Designing a minibinder for a four-helix bundle protein

The target is a four-helix bundle protein from the PVC group of bacteria, possibly one domain of a longer chain. The binder is a helical miniprotein of 82 residues.

Target sequence: MPENSKKYDLEERTFEFARDVRVFVRKLKKDIPNIEDSKQLVRASGSVGANYIEANEALSKKDFIMRIKICRKEAKESVFWLKLISAEDDSSLEKERQRLLQEGI

Starting binder: GEEEEEEEEAEPLSKYSVEELKFILAMAKKIVERNAGRDESVAEQFRELQRMVLRILIRKASEAGDEEEAERFRRQLEEVDQ

Folding the sequences together gives this model.
């Protein structure tokens, strides 16, 4: 595929981000803070992908811009929740948390 | 608010990074390609979005002193009008 493979793959990347978030969340210790923060992370990360899909299907530039703004906001929110979540002392989970943080940015 | 609308075409987009603007430009190009010759109203709206984004990119490049980059965006803007 052409030179913009990262941009052309963004639909796939947003889906993978949401999926990887869900895999990460399933591995977390289920204490009250992690449960509550994970609910927010799962919602926000899925919303990134959903609004990207809506933007790609937009029938007006105004609707497109609105969807892009929501994607940007939800990605920032996902990063916020990832920063709050504790991966305990499990270094492989902490590495995955850091990878997800970088991808959300 | 649902509005967060840009009463003017450039204001909310000018807050975006160059990377984000290039991404928006690429999406707009794809939407135009998909709709040109089929739903020309949609295609024209997204050509206008390309123009808006390109003008912002030209301005940002000129303000940074990168006239080569600004010229590349100007050429792309001409291509939209074709």
């Amino acid at each position: 595929m052409p030179e913009n493979s990262k941009k052309y793959d963004l639909e796939e990347r947003t889906f993978e981000f949401a999926r990887d978030v869900r895999v990460f969340v399933r591995k977390l210790k289920k204490d009250i803070p992690n449960i509550e923060d994970s609910k927010q992370l799962v919602r926000a990360s899925g919303s990134v992908g959903a609004n990207y899909i809506e933007a790609n299907e937009a029938l007006s530039k105004k609707d497109f811009i609105m969807r892009i703004k929501i994607c940007r906001k939800e990605a920032k929110e996902s990063v916020f929740w990832l920063k709050l979540i504790s991966a305990e002392d499990d270094s492989s989970l902490e590495k995955e948390r850091q990878r997800l943080l970088q991808e959300g940015i | 608010g649902e509005e967060e609308e840009e009463e003017e075409e450039a204001e909310p987009l000018s807050k975006y990074s160059v990377e984000e603007l290039k991404f928006i430009l690429a999406m707009a190009k794809k939407i135009v390609e998909r709709n040109a010759g089929r739903d020309e109203s949609v295609a024209e709206q997204f050509r206008e979005l390309q123009r808006m984004v390109l003008r912002i990119l030209i301005r940002k490049a000129s303000e940074a002193g990168d006239e080569e980059e600004a010229e590349r965006f100007r050429r792309q803007l001409e291509e939209v009008d074709q």

The site includes the target's Y8, L10 and R13, the stretch from Y52 through the A58–S60 loop, and a helix carrying nonpolar F64, I65 and I68 among positive K61, K62, K69 and R72. Every structure and binding outcome here comes from computation, and none has been measured.

Each round edits the parent, the best design so far. Edited residues always belong to the binder, and the partners they touch belong to the target.

Does E5→D/F46→Y/L49→F strengthen binding? E5 has no steady partner, while on the binder's third helix F46 lies against A58, S60, K61 and F64, and L49 against F64 and I65. The prediction is weaker binding, with no reliable placement on the target. An added hydroxyl and a bulkier ring may crowd the patch around F64.

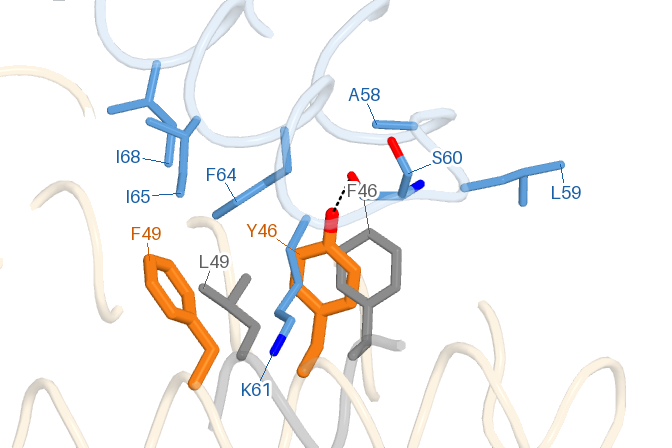
F46→Y/L49→F near target S60, K61, F64 and I65, with old side chains gray, new ones orange and target residues blue. Dashes in these pictures mark polar contacts in a single prediction; a bond that most other predictions lack is treated as absent in the text.

What is the verdict on E6→D/K22→N/E48→N? E6 and K22 have no lasting partners, and E48 only grazes K61. Predicted binding is about the same, so the parent stays. D6 forms a salt bridge with K62, N22 meets Y8, and N48 loses touch. These peripheral contacts seem to add little overall.

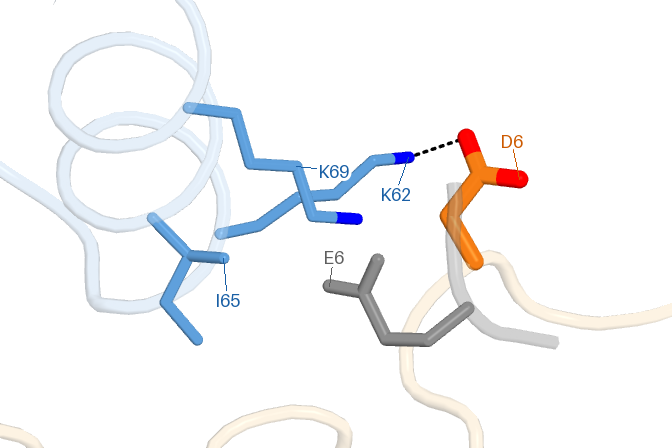
E6→D with target K62, I65 and K69.

Is E5→L/E6→F/M27→R/E48→R likely to strengthen binding? The glutamates make little or no contact, but M27, on the second helix, nestles among Y52, A55, N56, F64 and I68. It probably weakens binding, and the complex becomes uncertain. Burying arginine in that largely nonpolar pocket could be costly, as could removing negative charge near the target's lysines.

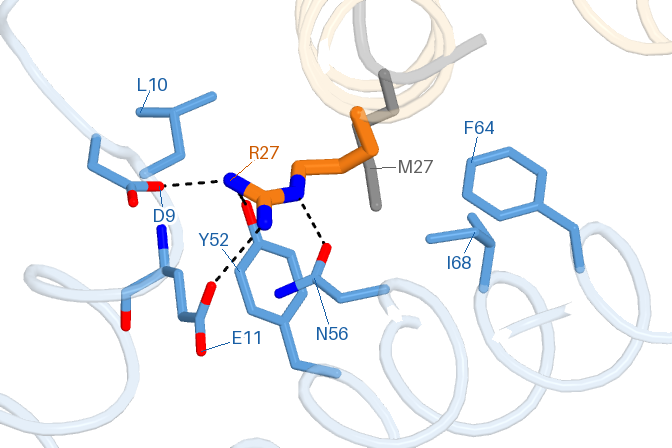
M27→R with target L10, Y52, N56, F64 and I68.

Does E3→Q/I31→W/F46→H/E48→L tighten binding? E3 is free and E48 nearly so, whereas I31 rests on N56 and F64, and F46 covers the loop and F64. Binding is predicted to weaken, with no dependable arrangement. Tryptophan may be too large here, or histidine too polar.

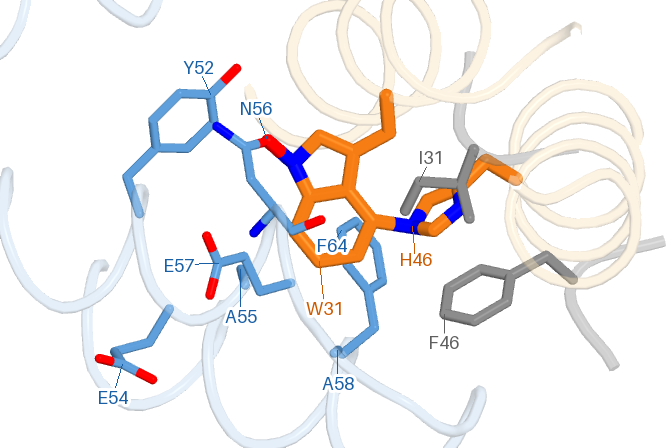
I31→W/F46→H with target A55, N56, A58 and F64.

What is the verdict on F23→G, which removes a second-helix ring lying against L10 and Y52? It is predicted to be beneficial, and becomes the parent. G23 only brushes Y8 and L10, but binder K22 now reaches Y8 and binder K30 pairs with target D9, while binder M27 leaves I68. The ring may have kept the helix from settling against the target.

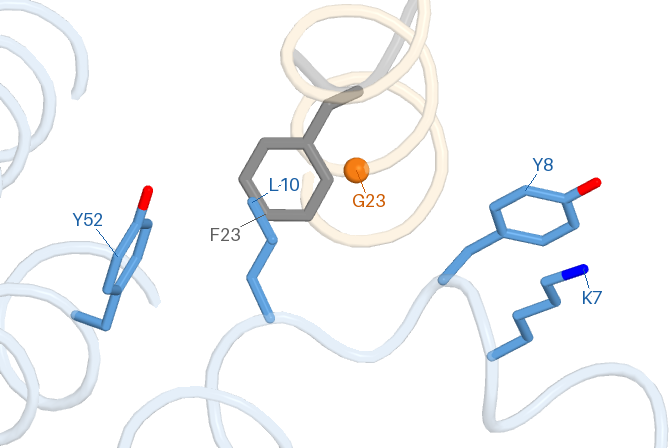
F23→G with target Y8, L10 and Y52.

Is K15→R/E19→D/K30→M/M52→K likely to help? K15 makes a backbone hydrogen bond to R72, E19 grazes R13, K30 pairs with D9, and M52 leans on K61. Binding probably weakens, and the placement is doubtful. Methionine cannot keep the salt bridge, and a new lysine beside target K61 may be repelled.

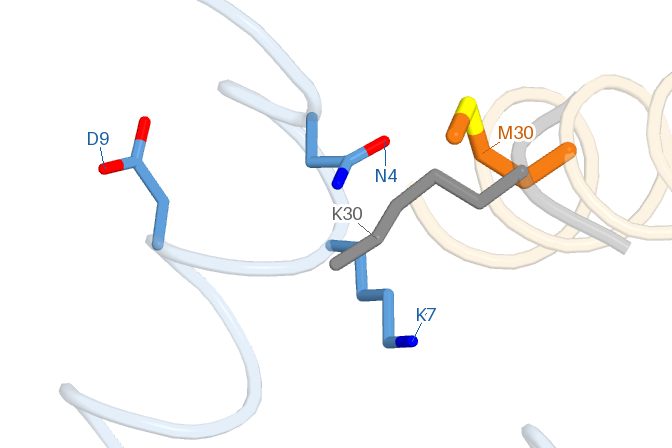
K30→M with target N4, K7 and D9.

Does I24→R/K30→R/Q45→N strengthen binding? I24 sits against F64 and I68, K30 pairs with D9, and Q45 touches S60 and hydrogen-bonds to the backbone of K61. Predicted binding is far weaker, with no trustworthy complex. A charge against the nonpolar patch is a plausible cause, though the shorter asparagine may also miss its hydrogen bond.

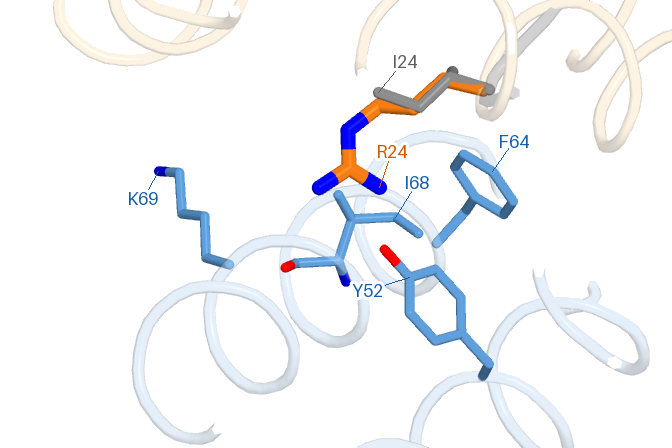
I24→R, laid onto the earlier design's pose, with target Y52, F64 and I68.

What is the verdict on I24→S alone, at that same contact with F64 and I68? It is strongly detrimental in the prediction, and the binder finds no convincing position. Small, polar serine cannot cover these side chains as isoleucine does. Together with the arginine variant, this suggests that position 24 needs nonpolar bulk.

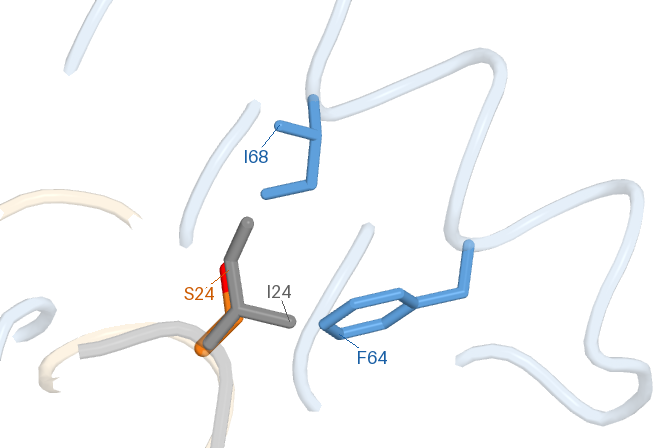
I24→S with target F64 and I68.

Is E9→R/Y16→I/E19→M/F46→M likely to improve binding? E9 and E19 skim K69 and R13, Y16 in the binder's loop lies along I68 and R72, and F46 meets S60, K61 and F64. It probably weakens binding greatly, leaving the arrangement unresolved. Two rings disappear and the binder grows more positive opposite a positive surface, and either could contribute.

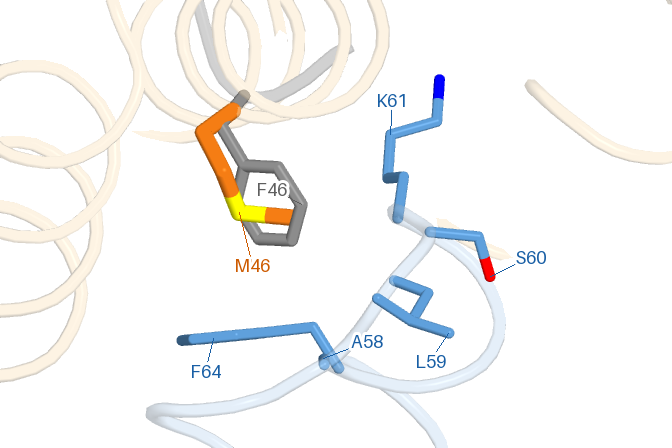
F46→M with target A58, S60, K61 and F64.

Does P12→A/Y16→R/A26→V strengthen binding? In this parent P12 has no steady contact, Y16 touches I68 and R72, and A26 touches Y8. Predicted binding is far stronger, and all three edits carry forward. The new residues do little directly: A12 grazes K69, R16 rests on R72, and V26 brushes Y8. However, binder E6 and E9 gain salt bridges to K61, and E9 also meets I65. Losing proline may let the first helix lie better against the target, though no variant isolates that edit.

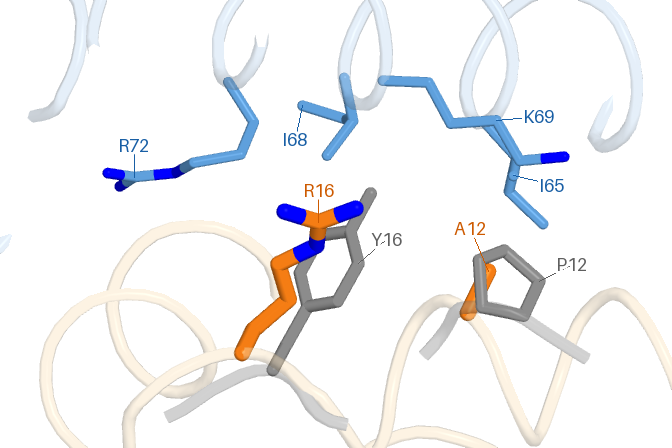
Y16→R/P12→A with target I65, I68, K69 and R72.

What is the verdict on A12→I/R16→H/E20→T/E48→S? A12 and E48 lightly touch K69 and K61, R16 lies on R72, and E20 hydrogen-bonds to Y52 and pairs with R72. The set is predicted to be beneficial and becomes the parent. I12 covers I65 and K69, H16 contacts I68 and R72, S48 hydrogen-bonds to K61, and binder K15 settles against R72. T20 only skims L10 and Y52. Better packing and less positive charge beside R72 may outweigh the bonds E20 made.

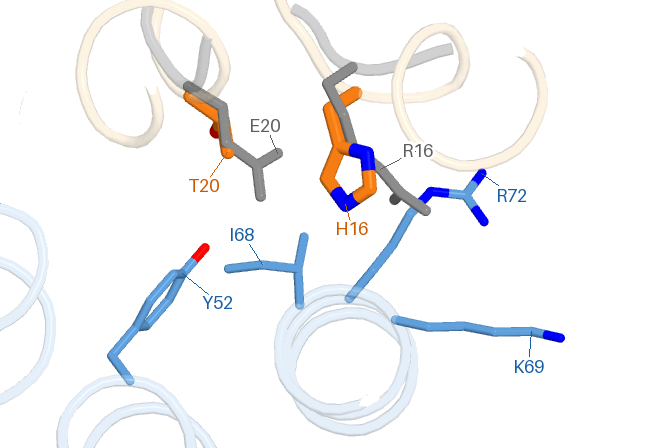
R16→H/E20→T with target Y52, I68 and R72.

Is E5→P/K15→E/H16→E likely to strengthen binding? E5 now pairs with K62, K15 touches R72, and H16 touches I68 and R72. The effect is probably neutral, so the parent stays. E15 gains a salt bridge to R72, but P5 loses the one to K62, and E16 keeps only I68. The gains and losses may cancel.

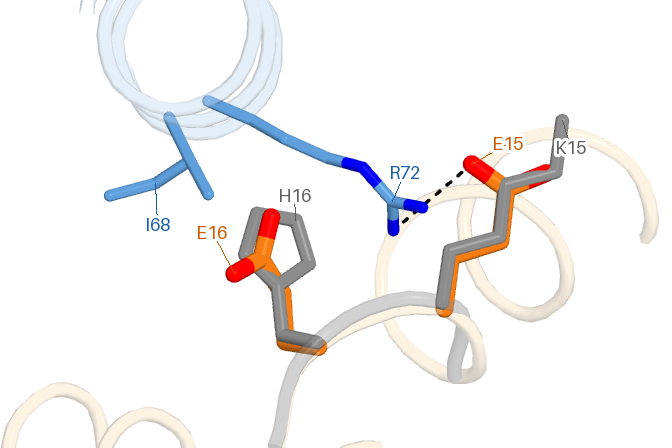
H16→E/K15→E with target I68 and R72.

Does E9→Y/H16→K/K22→W/F46→I tighten binding? E9 engages K61 and I65, H16 meets I68 and R72, K22 meets Y8, and F46 covers A58, S60 and F64. Binding is predicted to be much weaker, with no clear docking position. The lost salt bridge, a lysine beside R72 and the missing ring near F64 are all possible causes.

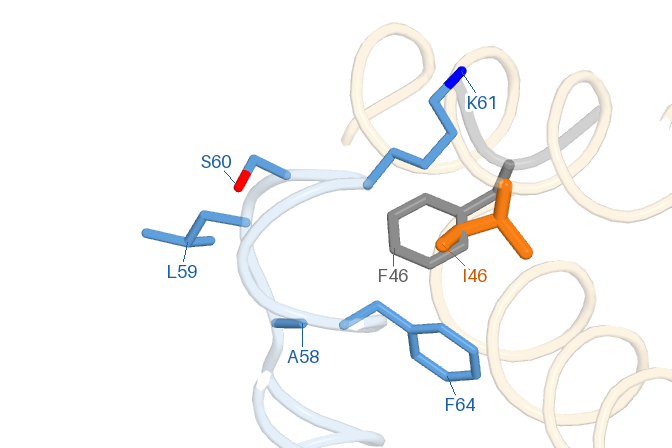
F46→I with target A58, S60 and F64.

What is the verdict on H16→Y, which returns the starting residue to the spot beside I68 and R72? It is predicted to be detrimental. Y16 keeps both contacts and adds a hydrogen bond to the backbone of I68, yet binder I12 and L13 leave I65, and binder K15 leaves R72. The larger ring seems to gain its bond by displacing the first helix.

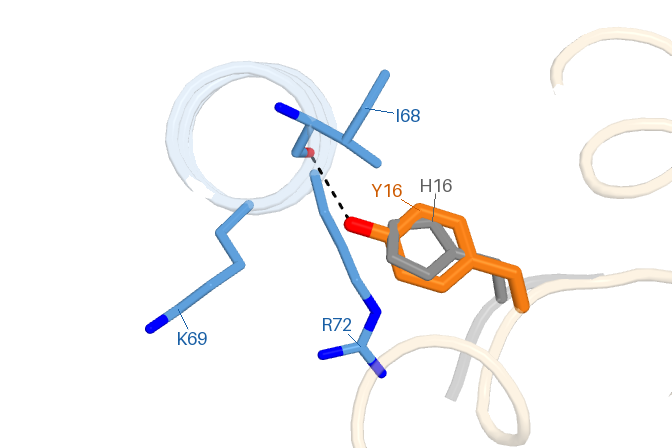
H16→Y with target I68, K69 and R72.

Is E5→Y/K15→R/V26→A/F46→H likely to help? E5 pairs with K62, K15 touches R72, V26 brushes Y8, and F46 spans A58, S60 and F64. It probably weakens binding. A26 still brushes Y8, but Y5 has no partner, R15 puts like charge close to R72, and H46 retains only S60. Both charge matching and nonpolar cover appear to suffer.

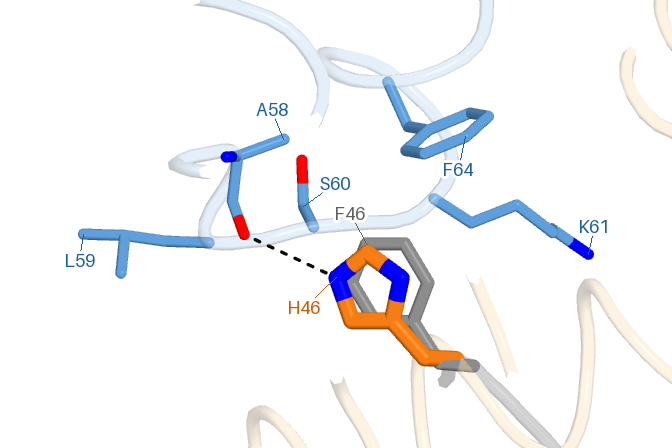
F46→H with target A58, S60 and F64.

Does E5→H/L13→I/R34→K/F46→M strengthen binding? E5 pairs with K62, L13 touches I65, R34 hydrogen-bonds to the backbone of N56, and F46 spans A58, S60 and F64. Predicted binding is weaker. H5 loses the salt bridge, M46 keeps only F64, and I13 holds I65 while binder I12 slips off it. K34 pairs with target E57 instead of N56, which apparently does not compensate.

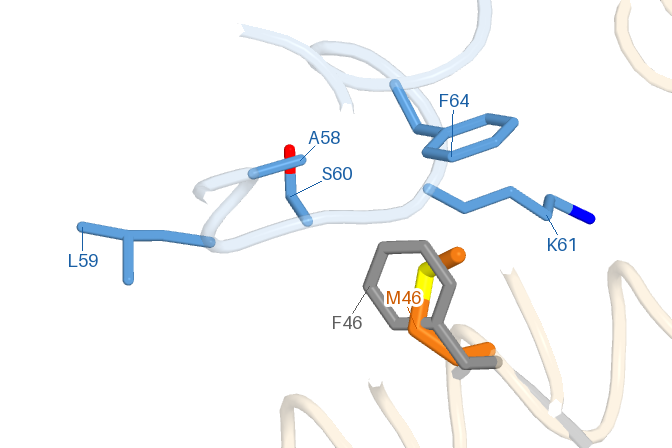
F46→M with target A58, S60 and F64.

What is the verdict on E6→K/E9→R/L49→A? Both glutamates pair with K61, E9 also touches I65, and L49 sits among K61, F64 and I65. The prediction is strongly detrimental, with no credible complex. The charge reversals probably turn attraction to K61 into repulsion, while alanine may leave a gap over the nonpolar patch.

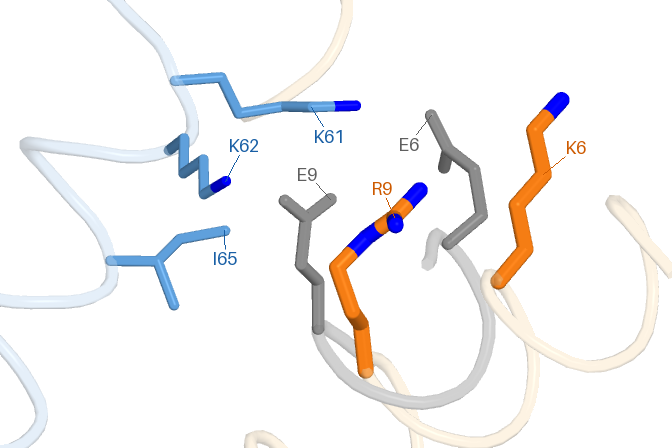
E9→R/E6→K, laid onto the earlier design's pose, with target K61, K62 and I65.

The best design comes from round eleven and carries A26→V, F23→G, P12→I, Y16→H, E20→T and E48→S relative to the start. It is predicted to bind far better than the starting binder, with a confidently modelled interface.

Final binder: GEEEEEEEEAEILSKHSVETLKGILVMAKKIVERNAGRDESVAEQFRSLQRMVLRILIRKASEAGDEEEAERFRRQLEEVDQ

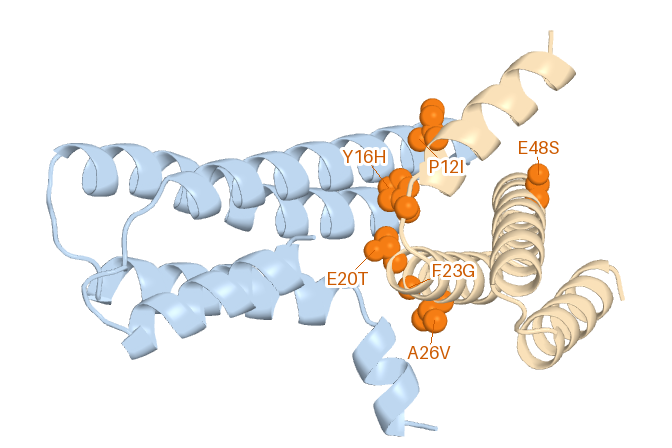
The final complex, with the target pale blue, the binder pale orange and side chains that differ from the start as orange spheres.

The predictions favor a binder that covers target F64, I65 and I68 with nonpolar side chains, here binder I12, L13, I24, M27, I31, F46 and L49. The evidence is clearest for I24. Every replacement of F46 also loses ground, though always alongside other edits. Around this core, the favored design sets binder E5, E6 and E9 against target K61 and K62, with hydrogen bonds from binder R34 and Q45 to the target's backbone and from binder S48 to target K61.

The predictions also prefer glycine to phenylalanine at binder position 23, and histidine to tyrosine at 16, so a larger side chain or an extra bond need not help. They argue against polar or charged residues facing the nonpolar core and, less directly, against added positive charge opposite the target's lysines.